Interviewer: What is the target?

Designer: A YbgC/FadM family acyl-CoA thioesterase from Phyllobacteriaceae. The site spans a strand, a helix and nearby loops.

Interviewer: The target sequence is: MSENADNGKSGGTLIVPLDGAVEDGVHRFTARIYYADTDFSGAVYHARYLELLERGRSDYLRCLGVYHTELAGRDTPLFWVVRRMEIDFRAAARIDDIVIVETRLAELHKARIVMAQTILRDGAPILTASVTAALINDRGRPQRMPREWVALFGGTLS

The starting binder is: GDFPKFKLKFDFPDGGSFKLFLKFYFFFDKFLRKFFSNFMKYVEKNTNLSPEQMRRLRRFVSRIFHEIFFSLTEAIYEKFKKKDKKFKLLKNS

In silico complex, binder last:
Amino acid sequence: MSENADNGKSGGTLIVPLDGAVEDGVHRFTARIYYADTDFSGAVYHARYLELLERGRSDYLRCLGVYHTELAGRDTPLFWVVRRMEIDFRAAARIDDIVIVETRLAELHKARIVMAQTILRDGAPILTASVTAALINDRGRPQRMPREWVALFGGTLS
Amino acid sequence: GDFPKFKLKFDFPDGGSFKLFLKFYFFFDKFLRKFFSNFMKYVEKNTNLSPEQMRRLRRFVSRIFHEIFFSLTEAIYEKFKKKDKKFKLLKNS
């Protein structure tokens, strides 16, 4: 009777960072396209792209140590709001495509940031976006970013 | 043909109506998708189109969907730009 060989296979589970990662000022996360993401034409639903972009912006901020829940819990609660978005849809993603969502800081201002985002498939951009997010308080008024953030965001400017 | 390229631009300098506009943008995207999906199911059930004819129809309908969606989006965006200014005035009174 043959001895059971230790099967050298590691578990087949690939664990990736939930938040994505920032390298050289660019945040990246990977997403697969599922049937729930596609419309009747087989192309990814327009709103799903915007949800991917929002996830990218939130995870970029999280990787830098800026958390929505921490901001909301402050004595002066703070929130991000999108004030401007420009999107160029260049090609459709389809079922089972793997896309990479890239987010980087393009501009840093006193109470707002401009983020440049790209969705890639096979290394090629299928969508580009420019997003202006303002920091506001609980009365909806613009709020200056904390001083410690200038160094944090400034270190990611390209 | 190929997937048409589209550009969207949204600018709410006062910021008040952007989130509400996005809710309508998402609603219209989903509503029109459902409407045209049901139309395609109806055609599939009630006609004898070949698979190739169905693919051609689906591409044509997709082009029409995108034209309608972007036209409605622009019209609604202009409405919310006006409301954004009015909302700020009413909120301050």

Designer: That binder has no convincing modelled pose. All structures and binding outcomes here are computed, not measured.

Interviewer: What is expected from mutating the binder's K to H at position 5 and F to W at 10?

Designer: Likely improved binding, making this the current lead. H5 hydrogen-bonds to target D88, while W10 pairs backbones with target M85 and rests against it and L50. Either mutation could be responsible.

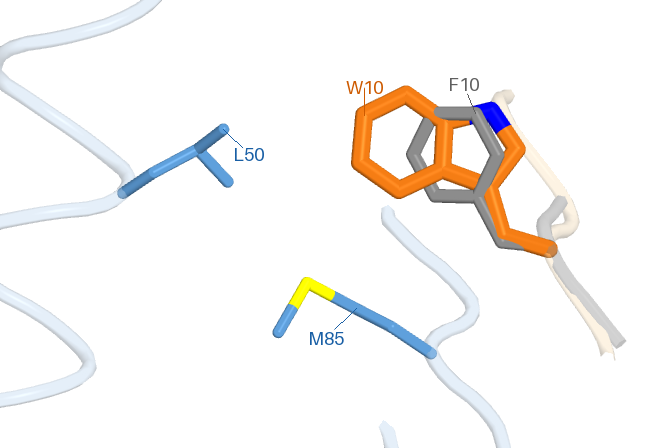
F to W at 10 near target L50 and M85, with old side chains gray, new ones orange and target residues blue. In every panel, a dashed line is a polar contact in that particular model; only those that persist from model to model count as bonds in the text.

Interviewer: Weaker or stronger with P to E at 13?

Designer: Predicted stronger, and it carries forward. This loop residue's backbone hydrogen bond to target R83 fades to a graze, but binder F18 reaches R83 and binder S62 bonds to target D39. The benefit may be indirect.

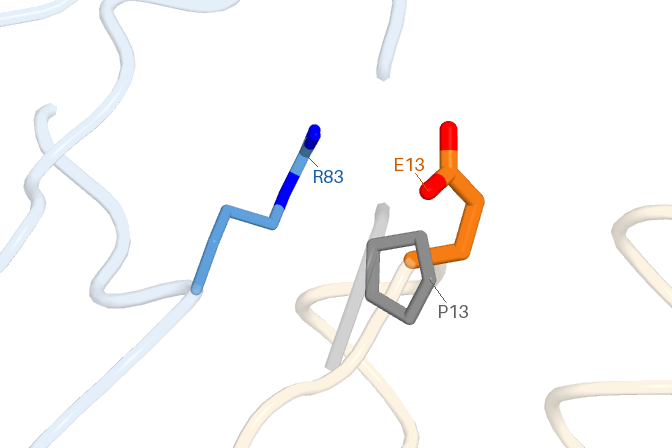
P to E at 13 near target R83.

Interviewer: Which way does binding move with F to Y at 18 and D to I at 29?

Designer: Sharply downward in the prediction. In the first helix, F18 covers target V82 through M85, whereas Y18 keeps only V82. I29 adds target Y45, apparently without compensating.

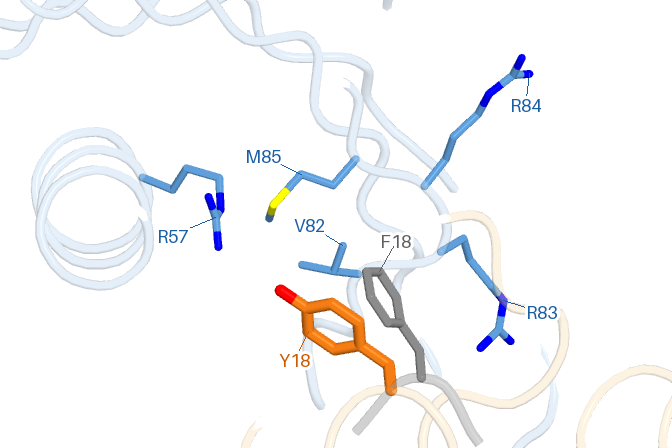
F to Y at 18 near target V82 through M85.

Interviewer: What about D to E at 29 with R to M at 58?

Designer: Likely comparable, so the current lead stays. The longer E29 reaches target Y45 and the backbone of H46 and A47, while M58 keeps target F40 but loses S41.

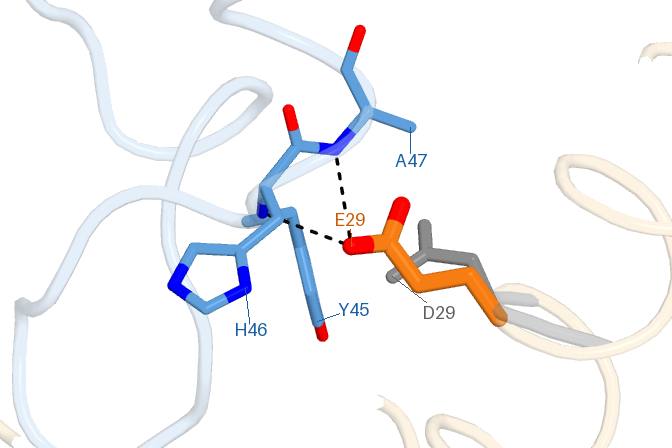
D to E at 29 near target Y45, H46 and A47.

Interviewer: Weaker or stronger with F to Y at 6, E to D at 13, F to Y at 18 and F to N at 26?

Designer: Predicted weaker. Y6 preserves the contacts with target F89, and D13 regains the R83 backbone bond. But Y18 loses target R83 and R84, and N26 loses E51, suggesting poorer packing.

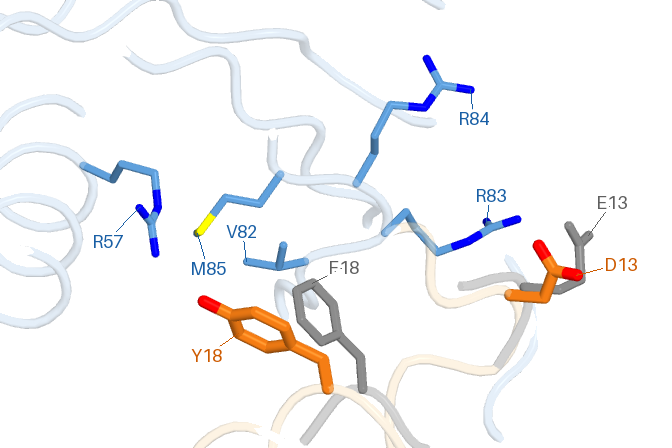
F to Y at 18 and E to D at 13 near target V82 through M85.

Interviewer: Where does binding go with F to Y at 6, K to Y at 9, F to H at 18 and R to I at 58?

Designer: Downward, as modelled. Y9 adds target R84 and I58 keeps its neighbors, but Y6 holds target F89 only by backbone, and H18 retreats to V82. The blame can't be divided.

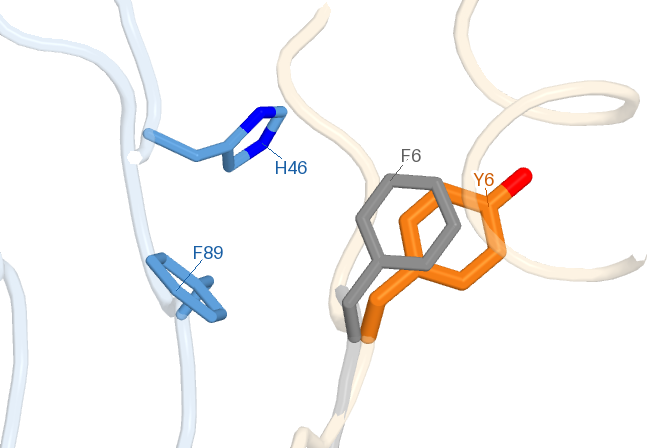
F to Y at 6 near target H46 and F89.

Interviewer: What is the forecast for S to D at 37 with S to R at 62?

Designer: Likely much impaired. D37 bonds to target F40's backbone. In the second helix, R62 keeps serine's bond to target S41 but loses D39 and F40, and binder H66 also loses D39.

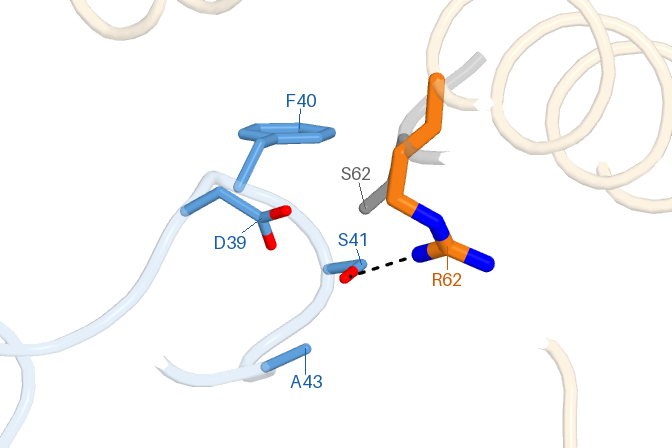
S to R at 62 near target D39, F40, S41 and A43.

Interviewer: Weaker or stronger with F to S at 18?

Designer: Predicted far weaker. Serine trades the ring's packing along target V82 through M85 for a hydrogen bond to V82's backbone. With tyrosine and histidine also in losing variants, this patch seems to want a large, nonpolar side chain.

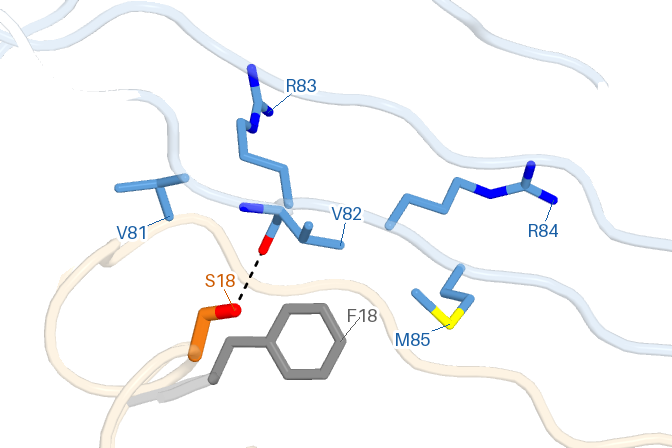
F to S at 18 near target V81 through M85.

Interviewer: Which direction with F to W at 26 and V to L at 61?

Designer: Steeply downward, by the prediction. W26 keeps target A47 but loses E51, and L61 still meets target F40. Both are bulkier, so crowding is possible, though the contacts explain little.

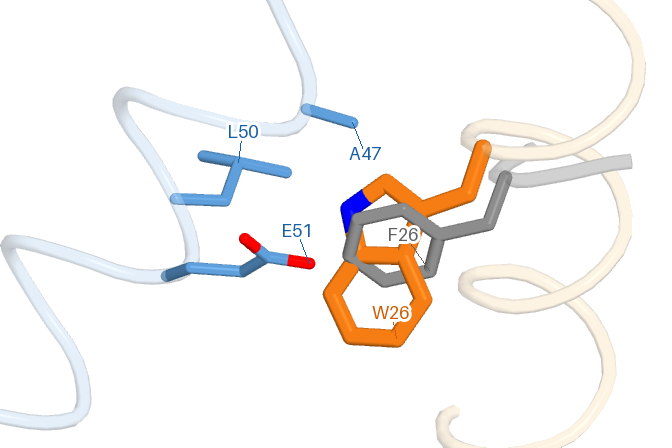
F to W at 26 near target A47, L50 and E51.

Interviewer: What do you expect from Y to M at 25 with F to I at 36?

Designer: Likely impaired binding. M25 keeps target L50 but loses A47, while I36 stays against target F40. Flat rings may fill these spots better.

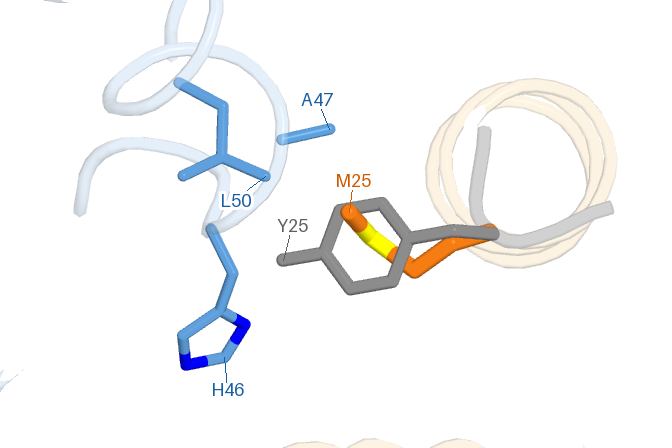
Y to M at 25 near target H46, A47 and L50.

Interviewer: Weaker or stronger with F to K at 6, E to K at 52, S to R at 62 and F to Y at 65?

Designer: Predicted stronger, and this becomes the current lead. R62 now forms a salt bridge with target D39, and Y65 moves from target Y45 to D39, F40 and H46. K6 keeps only backbone pairing with target F89, and position 52 still makes no lasting contact. Arginine's value apparently depends on its surroundings.

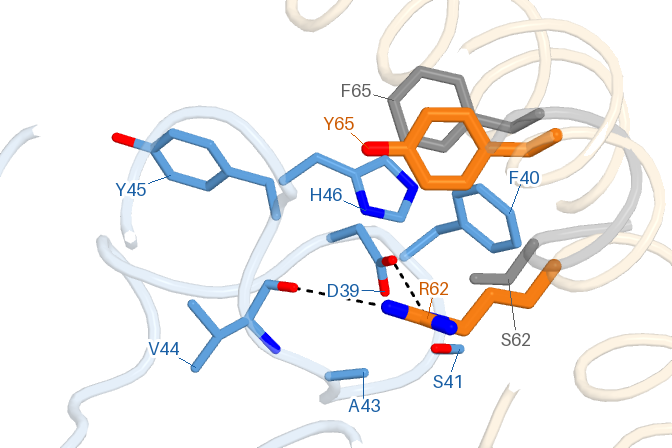
S to R at 62 and F to Y at 65 near target D39, F40, S41 and H46.

Interviewer: How does binding shift with Y to F at 25 and D to E at 29?

Designer: Upward in the model, so both are kept. F25 retains target A47 and L50, perhaps suiting that nonpolar surface better without a hydroxyl. E29 gives up backbone bonds to target H46 and A47, while binder H66 gains a bond to H46. Neither mutation is isolated.

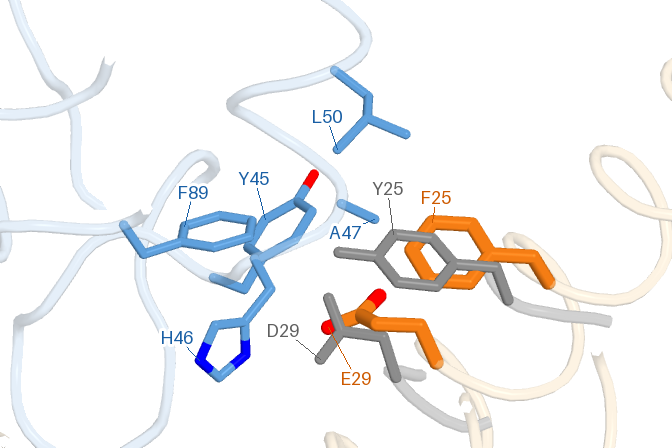
D to E at 29 and Y to F at 25 near target Y45, H46, A47 and L50.

Interviewer: What is the outlook for W to F at 10 with K to F at 23?

Designer: Likely impaired. F10 keeps the backbone pairing but loses tryptophan's packing against target L50 and M85. Position 23 stays off the interface, so the smaller ring at 10 is the likelier cause.

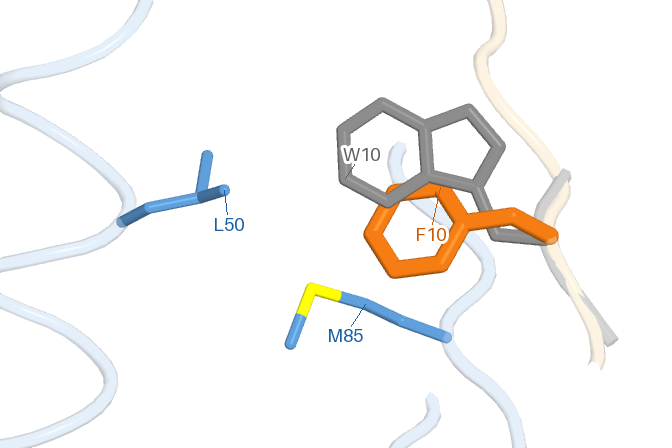
W to F at 10 near target L50 and M85.

Interviewer: Weaker or stronger with F to Y at 26, S to P at 37, M to V at 40 and H to N at 66?

Designer: Predicted weaker. Y26 loses target L50 and E51, and N66 loses the bond to target H46. P37 and V40 both touch target F40, though proline may strain the helix.

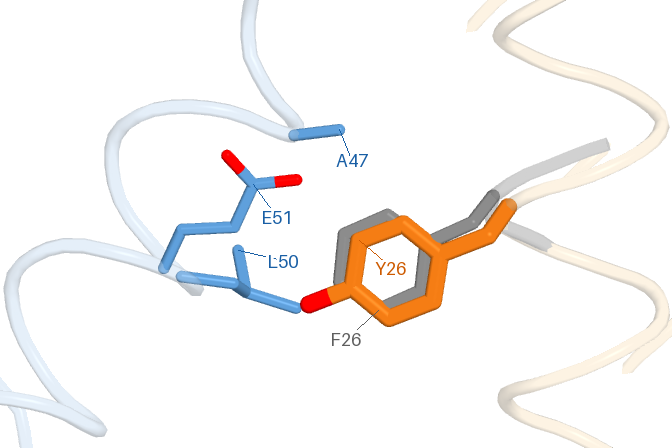
F to Y at 26 near target A47, L50 and E51.

Interviewer: Which way with D to E at 11 and R to M at 58?

Designer: The prediction stays about flat, and neither is kept. E11 still meets target R84, and M58 still meets F40 and S41, suggesting that charge at 58 matters little.

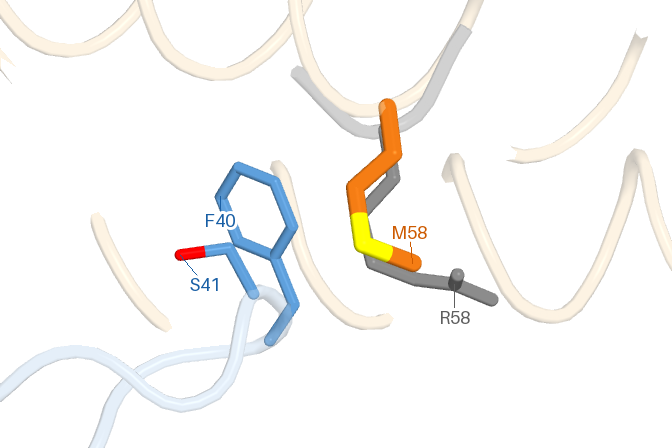
R to M at 58 near target F40 and S41.

Interviewer: What is expected of Y to M at 65?

Designer: Likely impaired binding. Methionine keeps target F40 but loses D39 and H46, and binder R62 loses its bond to target S41. The ring may both span this surface and steady the arginine.

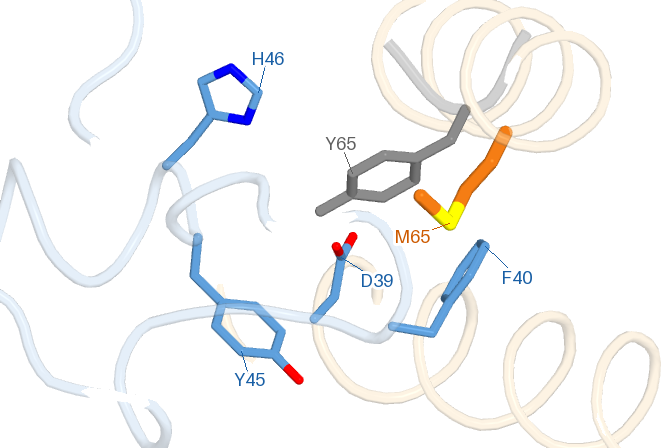
Y to M at 65 near target D39, F40, Y45 and H46.

Interviewer: Weaker or stronger with S to D at 37?

Designer: Neither, as predicted, so serine stays. A glancing touch on target F40 becomes a hydrogen bond to its backbone, without evident benefit. Its earlier failure alongside R62 may therefore reflect arginine's setting.

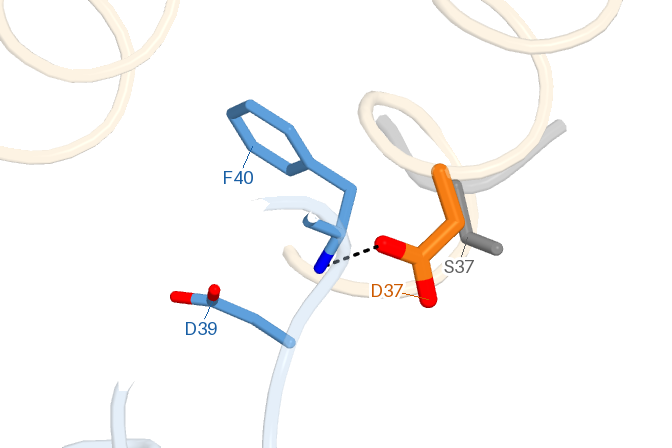
S to D at 37 near target D39 and F40.

Interviewer: Which direction with R to Q at 62 and Y to F at 65?

Designer: Far downward in the prediction. Neutral Q62 loses the salt bridge to target D39, touching only S41, while F65 merely brushes H46. R62 and Y65 seem to work as a pair.

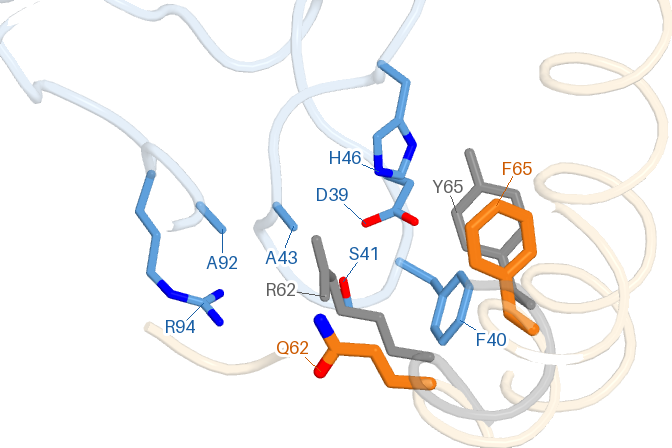
R to Q at 62 and Y to F at 65 near target D39, F40, S41 and H46.

Interviewer: Which design is best overall?

Designer: The current lead, carrying H5, K6, W10, E13, F25, E29, K52, R62 and Y65. It has a confident modelled interface and is predicted to bind far better than the start.

Its sequence is: GDFPHKKLKWDFEDGGSFKLFLKFFFFFEKFLRKFFSNFMKYVEKNTNLSPKQMRRLRRFVRRIYHEIFFSLTEAIYEKFKKKDKKFKLLKNS

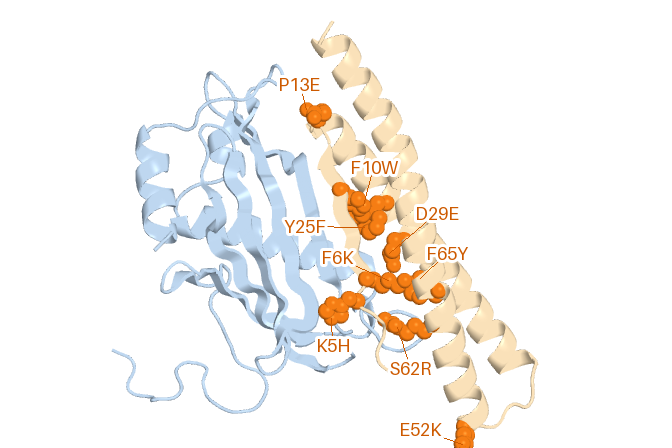
The final complex, with target pale blue, binder pale orange and side chains changed from the start as orange spheres.

Interviewer: What does this target want from a binder?

Designer: The predictions favor a strand pairing with target R83, M85, I87 and F89, with binder W10 reaching L50 and M85. They favor nonpolar rings in the first helix: F18 over target V82 through M85, and F25 and F26 over A47 and L50. In the second helix, they favor R62 pairing with target D39, Y65 spanning D39, F40 and H46, and probably H66 bonding to H46.

Binder positions 11 and 58 appear tolerant, and 37 accepts aspartate. The predictions argue against small or polar residues at 18, replacing F26, shrinking W10, or separating R62 from Y65, though only the changes to S18 and M65 stand alone among these. An added hydrogen bond seems a poor trade for lost packing.